# Shaping a nanobody against dephospho-CoA kinase

The target is dephospho-CoA kinase from Rhodobacterales, the enzyme that completes coenzyme A synthesis. The site is largely helical and mixes hydrophobic side chains with charged ones.

Target sequence, possibly a single domain: MKQRPYILGLTGSIGMGKSTTAERFADRGIPVWDADATVHQLYSGDTPAVRQIAEMLPEAVENKTVNRDTLKAAIAKDQSILKKLEQIVQPLIAQSRADFVAEARDNDVDIVIIDHPLLLESSSERYCDGVLVVTIDAAEQRRRVLERGTMDEKTLEIILAKQMPDAEKRKRADFIVETTTPEAAERQVDAVIAKIKDSCNA

Starting binder, a 116-residue nanobody: QVQLVESGGGLVRTGGSLRLSCAASGSILSRSFIKWYRQAPGLQREWIATIRRNGETLYASSVEGRFTGSRENEETVYLYLNNLEPEDTAVYYCEVFLYNFYISYWGQGTQVTVSS

Predicted complex (target, then binder):
């Protein structure tokens, strides 16, 4: 029976370079499962989730896309909807993750990434063999986010307040990647891969 | 209808204790991650605890060892605040977070005041 890959959970606060770091792992042939993209894909297009939600709550679906604000309002009016929604969505997310790991095993992949911005907040680290936190100092984080021009300082403060603070994430990490420069980040990614491969052979 | 009600705040002396509660009718609390925050005047809202669906609780370092979260029943969760310091003075909020949907509901908050 083929050996299960090491499952590395990848997380980090907004602006820390998480998505770039995920790309660095992918560049090295390490498959990445993106939790946000998976959830978003379930809510758009001709998917089992969209079809089943359209059947039970047609007002929440427009142009084959689930409207989350409509779901929020519907749950507030009738909480029994929440159980039905969970029964639709939860198995699809779990199957997507299981299929990803099974495919990696079948292809003799030794490391995979679960890329999840809310890894620790959602308890998804329980599916992982280790946790990698991507970090940069707070001043640089703020500069990167604001320099993109996609949000103002007040919006950034609201997002950060809703996330587990970076310092708390780092305390719970098995590995740290500090994204000071592209070259430093690449060296640290290589070091993490090497450490994991060494631990699996021991 | 979802209506989150925080309660249990009040005035207490340094070293004292309070029990905050977050209540909602129905099953929404038992199906949700319950997150506790606090906000002192003029400061940003600060995450302080998450009570996961299975009852496991995660704490910010600033309150670990002093605060304890627990689920009482399907409609009530508690946050026990022990060894309170003046720096713990804030409005305390609970958030009901539906992880699989990225949906949140918020309460109105309850005031905690810790005097010297």
């Amino acid at each position: 029976m083929k050996q299960r890959p090491y499952i590395l959970g990848l997380t980090g606060s907004i602006g820390m370079g998480k998505s770039t770091t995920a790309e660095r792992f992918a560049d090295r042939g390490i498959p990445v499962w993106d939790a946000d993209a998976t959830v978003h894909q379930l809510y758009s297009g001709d998917t089992p989730a969209v079809r089943q939600i359209a059947e039970m709550l047609p007002e929440a679906v427009e142009n084959k896309t689930v409207n989350r604000d409509t779901l929020k309002a519907a749950i507030a009016k009738d909480q029994s909807i929440l159980k039905k929604l969970e029964q639709i969505v939860q198995p699809l997310i779990a199957q997507s993750r299981a299929d990803f790991v099974a495919e990696a095993r079948d292809n003799d992949v030794d490391i995979v990434i679960i890329d999840h911005p809310l890894l620790l907040e959602s308890s998804s680290e329980r599916y992982c063999d280790g946790v990698l936190v991507v970090t940069i100092d707070a001043a640089e984080q703020r500069r990167r986010v604001l320099e993109r021009g996609t949000m103002d300082e007040k919006t950034l403060e609201i997002i950060l307040a809703k996330q587990m603070p970076d310092a708390e994430k780092r305390k719970r990490a098995d590995f740290i990647v500090e994204t000071t420069t592209p070259e430093a980040a690449e060296r640290q990614v290589d070091a993490v891969i090497a450490k994991i491969k060494d631990s699996c052979n021991a | 209808q979802v209506q989150l009600v925080e309660s249990g705040g009040g005035l207490v002396r340094t070293g004292g204790s309070l029990r905050l509660s977050c209540a909602a009718s129905g099953s929404i609390l038992s199906r949700s991650f319950i997150k506790w925050y606090r906000q002192a005047p003029g400061l940003q809202r600060e995450w302080i605890a998450t009570i996961r669906r299975n009852g496991e609780t995660l704490y910010a370092s600033s309150v670990e060892g002093r605060f304890t979260g627990s689920r009482e029943n399907e409609e009530t969760v508690y946050l026990y605040l022990n060894n309170l310091e003046p720096e713990d003075t804030a409005v305390y909020y609970c958030e009901v977070f539906l992880y699989n949907f990225y949906i949140s509901y918020w309460g109105q908050g309850t005031q905690v005041t810790v005097s010297s």

All structures and outcomes here are computed predictions about the interface, not measurements. Numbering is sequential along each chain and follows no antibody scheme. Each variant is made from, and compared with, the baseline: the best design so far.

## The CDR3 and CDR1 loops against the target helices

Binder Phe101, in CDR3, rests against target Leu82, Leu85, Glu86 and Val89. Would Phe101 to Leu be a gain or a loss for predicted binding?

Result: A loss. The variant has no reliable modelled placement, so its contacts are unknown. Leucine is hydrophobic too, but probably fills this patch less fully than the ring.

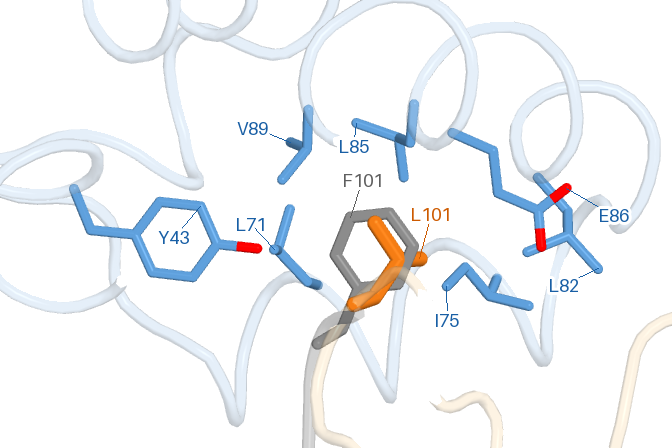
Phe101 to Leu, with the old side chain gray, the new one orange, and target residues including Leu82, Leu85 and Val89 blue. The close-ups each come from a single predicted structure, whose polar contacts are dashed; a bond that most other predictions lack is treated as absent in the text.

At the same hydrophobic patch, what verdict describes the predicted binding consequence of binder Phe101 to Pro?

Result: Decline. The binding arrangement is uncertain, but proline presumably gives up the ring's packing while also constraining the loop's backbone.

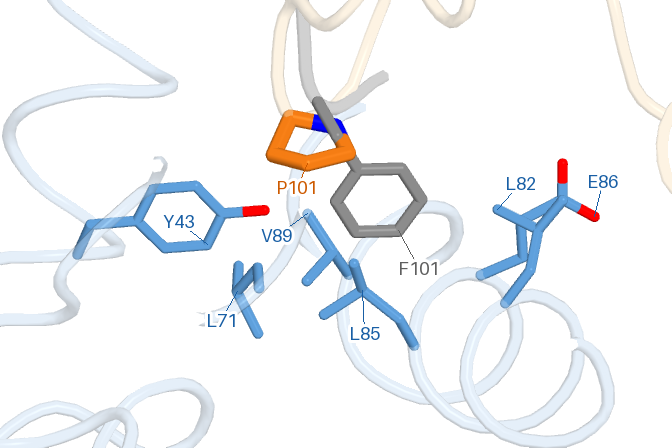
Phe101 to Pro beside target Leu82, Leu85, Glu86 and Val89.

Binder Ile28, in CDR1, lies against target Gln79 and makes a backbone hydrogen bond to it. Would Ile28 to Leu strengthen the modelled grip?

Result: No, predicted binding stays roughly where it was, and the baseline is unchanged. Leu28 keeps the hydrogen bond but loses the packing, while binder Tyr105 gains contact with target Ile75. These small shifts may cancel.

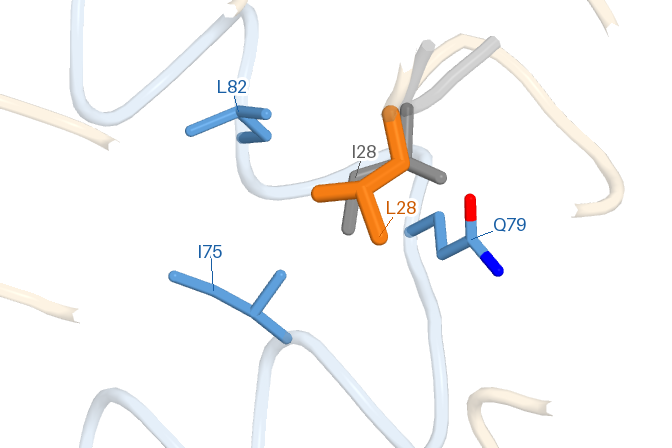
Ile28 to Leu near target Ile75, Gln79 and Leu82.

Binder Leu98, in CDR3, touches target Leu82. Would Leu98 to Tyr be a gain or a loss?

Result: A predicted loss, with no dependable picture of the complex. A larger ring with a polar tip may fit poorly beside this leucine.

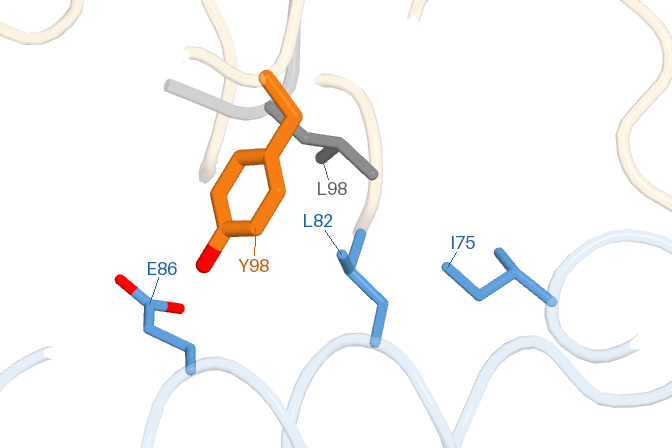
Leu98 to Tyr near target Ile75, Leu82 and Glu86.

## The CDR2 edge and the CDR3 aromatics

Binder Arg52, in CDR2, forms a salt bridge with target Glu125, hydrogen-bonds to the Leu120 backbone, and both touches and hydrogen-bonds to Ser123. What is the expected effect of Arg52 to Leu on binding?

Result: Decline. The new contacts cannot be trusted, but leucine's side chain offers neither charge nor hydrogen bonds, which likely explains the cost.

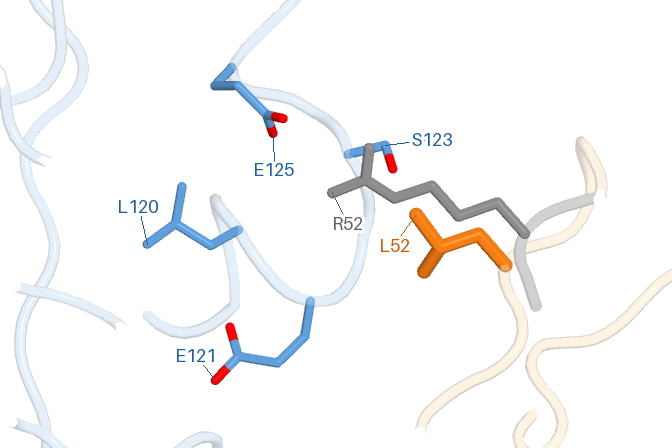
Arg52 to Leu beside target Leu120, Ser123 and Glu125.

Binder Leu58, in CDR2, grazes target Leu120, Met164 and Arg172, while binder Leu98 meets target Leu82. Would Leu58 to Val together with Leu98 to Met strengthen the grip?

Result: No, the pair weakens the predicted grip. The placement is unresolved, and this variant alone cannot divide the blame.

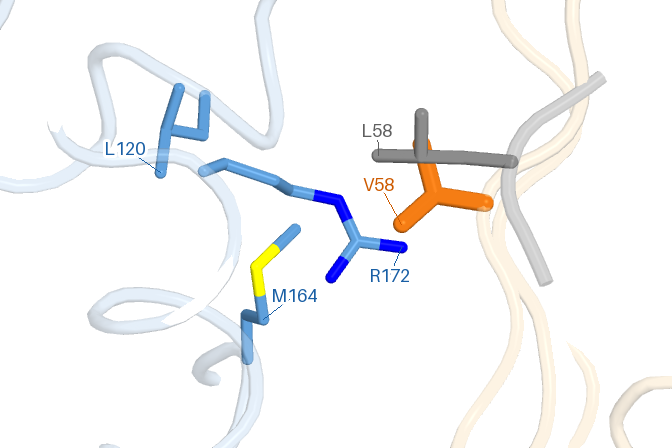
Leu58 to Val near target Leu120, Met164 and Arg172.

Binder Phe101 occupies the hydrophobic patch, and binder Tyr105 lies along target Lys72, hydrogen-bonding to its backbone. Would Phe101 to His with Tyr105 to Arg be a gain or a loss?

Result: A large predicted loss, without a trustworthy pose. Histidine may be too polar for the patch, and arginine may repel the lysine, but neither effect is isolated.

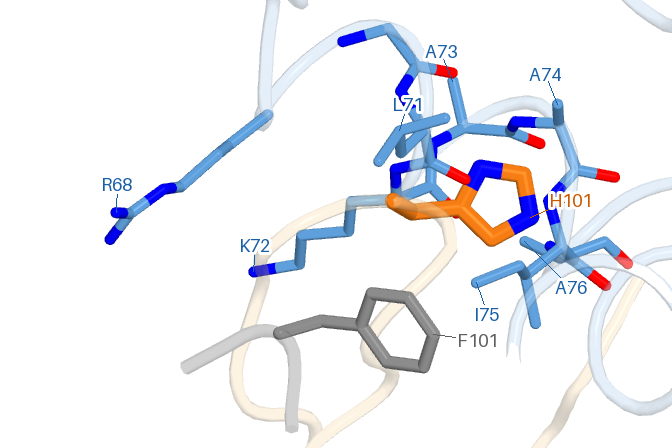
Phe101 to His, with the variant laid onto the baseline's pose and target Leu71, Lys72 and Ile75 drawn.

Binder Leu58 has only light contact with target Leu120, Met164 and Arg172. Which word sums up predicted binding after Leu58 to Val alone?

Result: Decline. This replacement is therefore costly even without Met98. No reliable pose emerges, and the faint original contacts do not explain the loss.

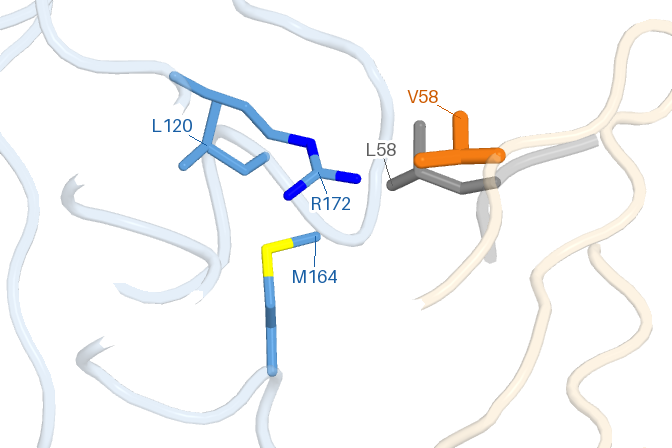
Leu58 to Val on its own, near target Leu120, Met164 and Arg172.

Binder Phe101 to Tyr adds a hydroxyl to the ring that meets target Leu82, Leu85, Glu86 and Val89. Would it strengthen the grip?

Result: No, it weakens the predicted grip. The geometry is uncertain, but the hydroxyl may crowd the patch or be buried without a partner.

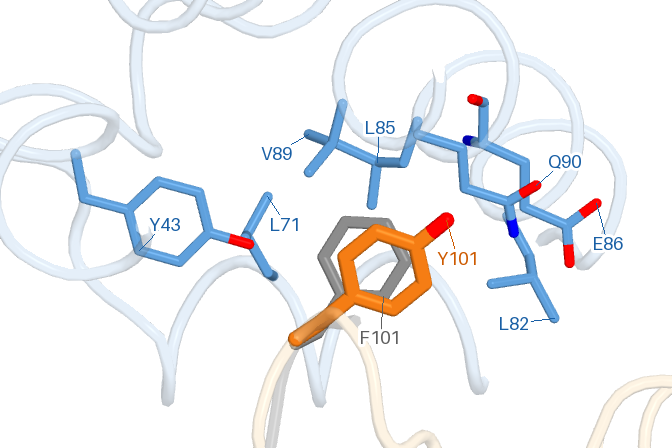
Phe101 to Tyr among target Tyr43, Leu71, Leu85 and Val89.

## The target segment from Glu121 to Arg126

Binder Asn54, in CDR2, has no consistent contact with the target. Would Asn54 to Glu be a gain or a loss?

Result: A predicted gain, and Glu54 joins the baseline. It just reaches target Arg126, while binder Glu64 gains a salt bridge with target Lys171. Attraction between the new glutamate and the arginine plausibly helps, though their contact is slight.

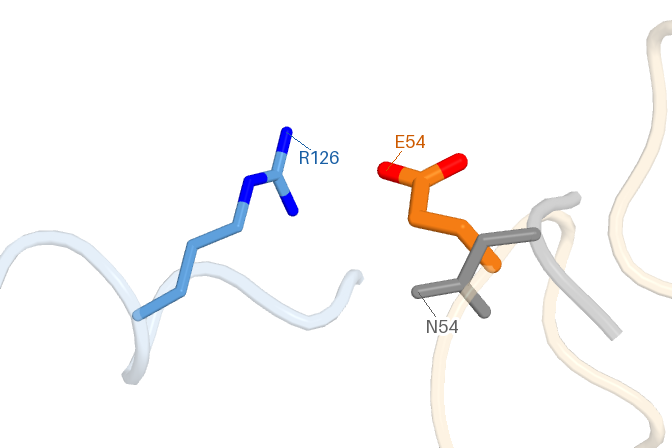
Asn54 to Glu near target Arg126.

Binder Phe33, in CDR1, covers target Glu121, Ser122 and Ser123. What verdict describes the predicted binding consequence of Phe33 to Ile?

Result: Improvement, and Ile33 is carried forward. It packs only against target Ser122, but binder Arg52 now touches target Glu121, binder Glu54 makes a backbone hydrogen bond to target Ser123, and binder Ile28 meets target Leu82. The smaller side chain may let CDR2 settle against this polar segment.

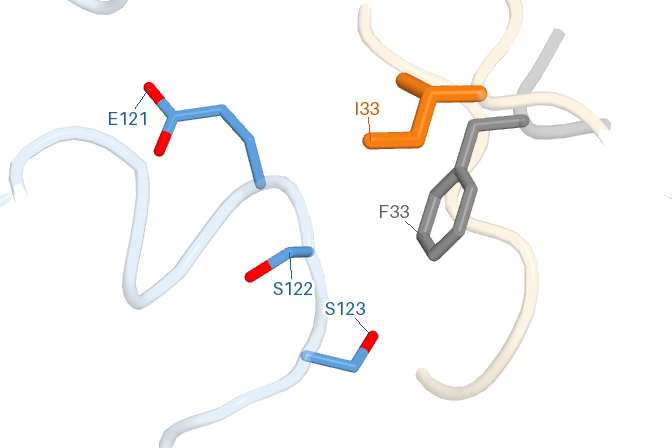
Phe33 to Ile beside target Glu121, Ser122 and Ser123.

## The helical face around target Leu71 and Gln79

Binder Ile103, in CDR3, sits against target Leu71 and Lys72. Would Ile103 to Leu strengthen the grip?

Result: No, predicted binding weakens. Leu103 keeps both partners and adds target Arg68, but binder Asn100 loses its packing against target Ile93. The different branching may shift the loop unfavorably.

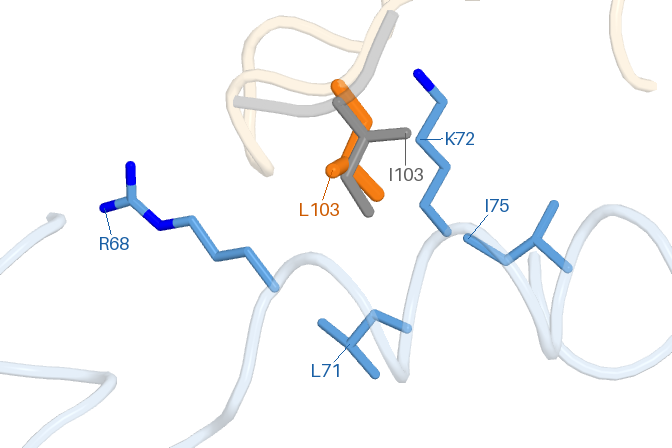
Ile103 to Leu beside target Arg68, Leu71 and Lys72.

Binder Gly26 brushes target Gln79, while binder Ile28 makes a backbone hydrogen bond to that glutamine and packs against it and target Leu82. Would Gly26 to Pro with Ile28 to Lys be a gain or a loss?

Result: A large predicted loss. Pro26 presses against Gln79, but Lys28 loses the hydrogen bond and only skims Leu82. Binder Ser25 also loses its bond to Gln79, and binder Arg31 its packing on Leu82. New CDR3 contacts with target Val39, Glu86 and Val89 do not compensate. Proline may distort CDR1, or lysine may suit the hydrophobic contact poorly; the two are not separated.

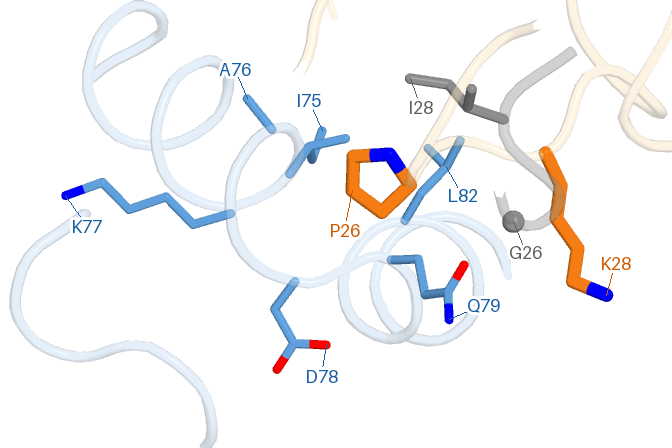
Gly26 to Pro and Ile28 to Lys near target Ile75, Gln79 and Leu82.

Binder Ile28 holds target Gln79 and Leu82, and in this baseline binder Tyr99 only grazes target Leu118. What is the expected effect on binding of Ile28 to Leu with Tyr99 to Val?

Result: Improvement, and both replacements enter the baseline. Leu28 lightly touches target Gln79 and Leu82, Val99 lightly touches target Leu118 and Ser122, and binder Ser25 loses its bond to Gln79. These contacts do not explain the gain. Leu28 alone makes little difference on the starting design, which hints at Val99 or the combination, but Val99 is never tried alone.

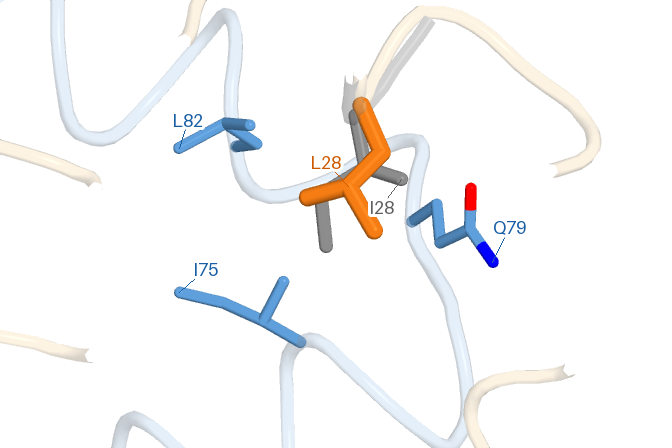
Ile28 to Leu beside target Ile75, Gln79 and Leu82.

## The middle of CDR3

Binder Tyr102 hydrogen-bonds to target Asp36 and lies against Val39 and Leu118. Would Tyr102 to Gln strengthen the grip?

Result: No, the modelled grip weakens. Gln102 hydrogen-bonds to target Asp36 and Arg68 but loses the ring's packing. That hydrophobic contact seems to be worth more than the added bond and the packing gained by binder Val99 and Tyr105.

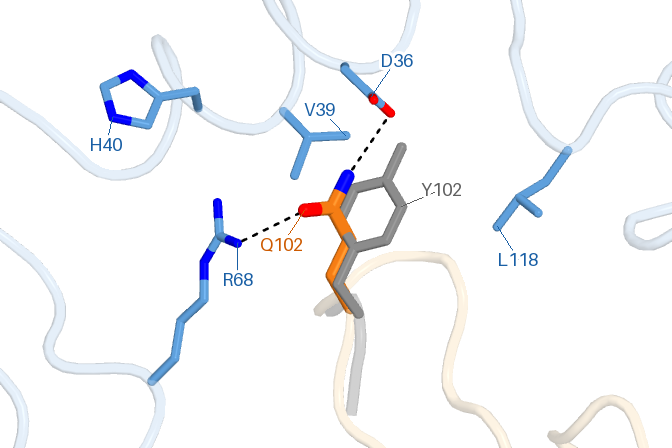
Tyr102 to Gln among target Asp36, Val39, Arg68 and Leu118.

Binder Phe101 now contacts target Tyr43, Leu71, Leu85, Glu86 and Val89. On this baseline, would Phe101 to Leu be a gain or a loss?

Result: A large predicted loss. Leu101 keeps the last three contacts and makes a backbone hydrogen bond to Tyr43, but no longer packs against Tyr43 or Leu71. Among other shifts, binder Arg53 loses its salt bridge with target Glu86, and binder Arg52 and Glu54 lose the contacts gained with Ile33. Leucine probably cannot span the pocket, and the disturbance appears to reach CDR2.

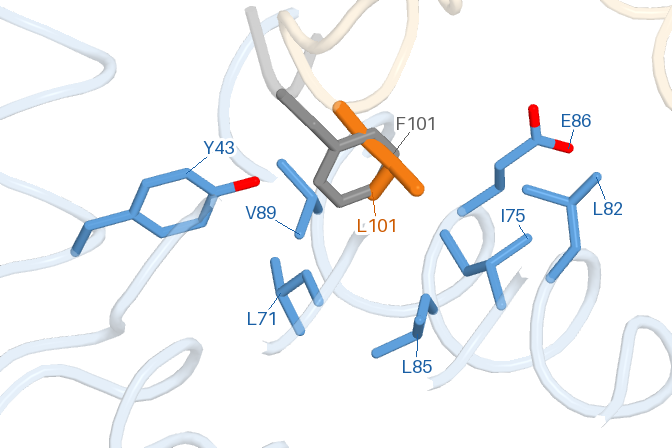
Phe101 to Leu among target Tyr43, Leu71, Leu85, Glu86 and Val89.

Binder Leu98 rests on target Leu82, beside the pocket holding binder Phe101. Which word describes predicted binding after Leu98 to Phe with Phe101 to Leu?

Result: Decline. Phe98 keeps the contact with Leu82, Leu101 again lacks packing against target Tyr43 and Leu71, and binder Arg53 again loses its salt bridge. The loss is smaller than with Leu101 alone, so Phe98 may compensate in part without replacing the ring in the pocket.

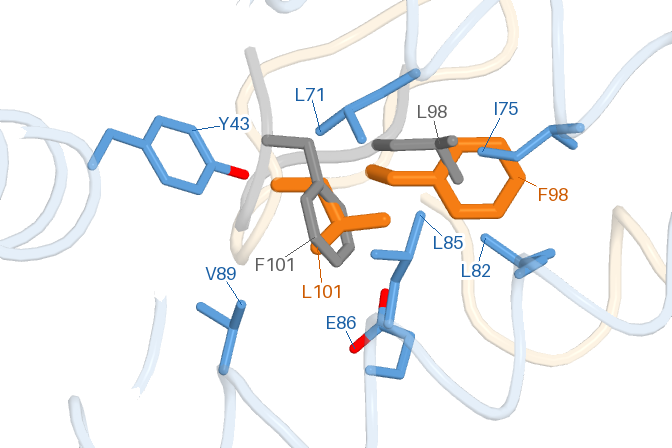
Leu98 to Phe and Phe101 to Leu near target Tyr43, Leu71, Leu82 and Val89.

## The whole interface

The best design carries Ile28 to Leu, Phe33 to Ile, Asn54 to Glu and Tyr99 to Val. Its predicted binding is far better than the starting design's, with moderate confidence in the modelled interface.

Final sequence: QVQLVESGGGLVRTGGSLRLSCAASGSLLSRSIIKWYRQAPGLQREWIATIRREGETLYASSVEGRFTGSRENEETVYLYLNNLEPEDTAVYYCEVFLVNFYISYWGQGTQVTVSS

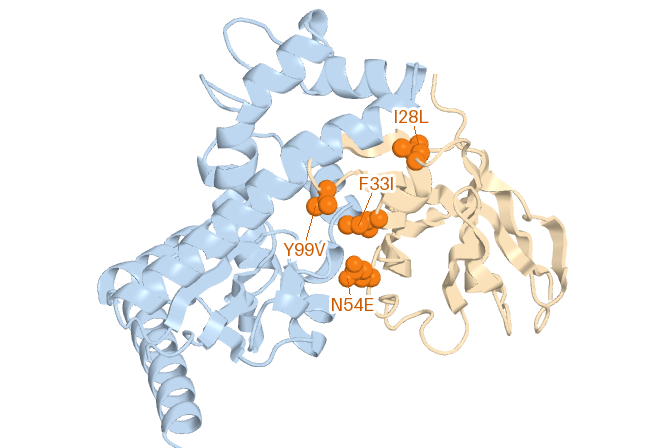
The final complex, with the target pale blue, the binder pale orange, and side chains that differ from the start as orange spheres.

The predictions favor a hydrophobic CDR3 built around Phe101, whose ring spans target Tyr43, Leu71, Leu85, Glu86 and Val89. Around it, they prefer binder Tyr102, which combines packing with a hydrogen bond to target Asp36, along with Ile103 against target Leu71 and Lys72, and Leu98 against target Leu82.

In CDR2 they favor complementary charges: in the final model, binder Arg52, Arg53 and Glu54 form salt bridges with target Glu125, Glu86 and Arg126, respectively. Binder Leu58, now packed against target Leu120, Met164 and Arg172, is preferred to valine. Isoleucine suits binder position 33 better than phenylalanine, while Leu28 and Val99 are supported only as a pair.

The predictions argue against smaller or more polar side chains at binder position 101, removing the charge at 52 or the ring at 102, placing tyrosine at 98 or leucine at 103, and combining Pro26 with Lys28.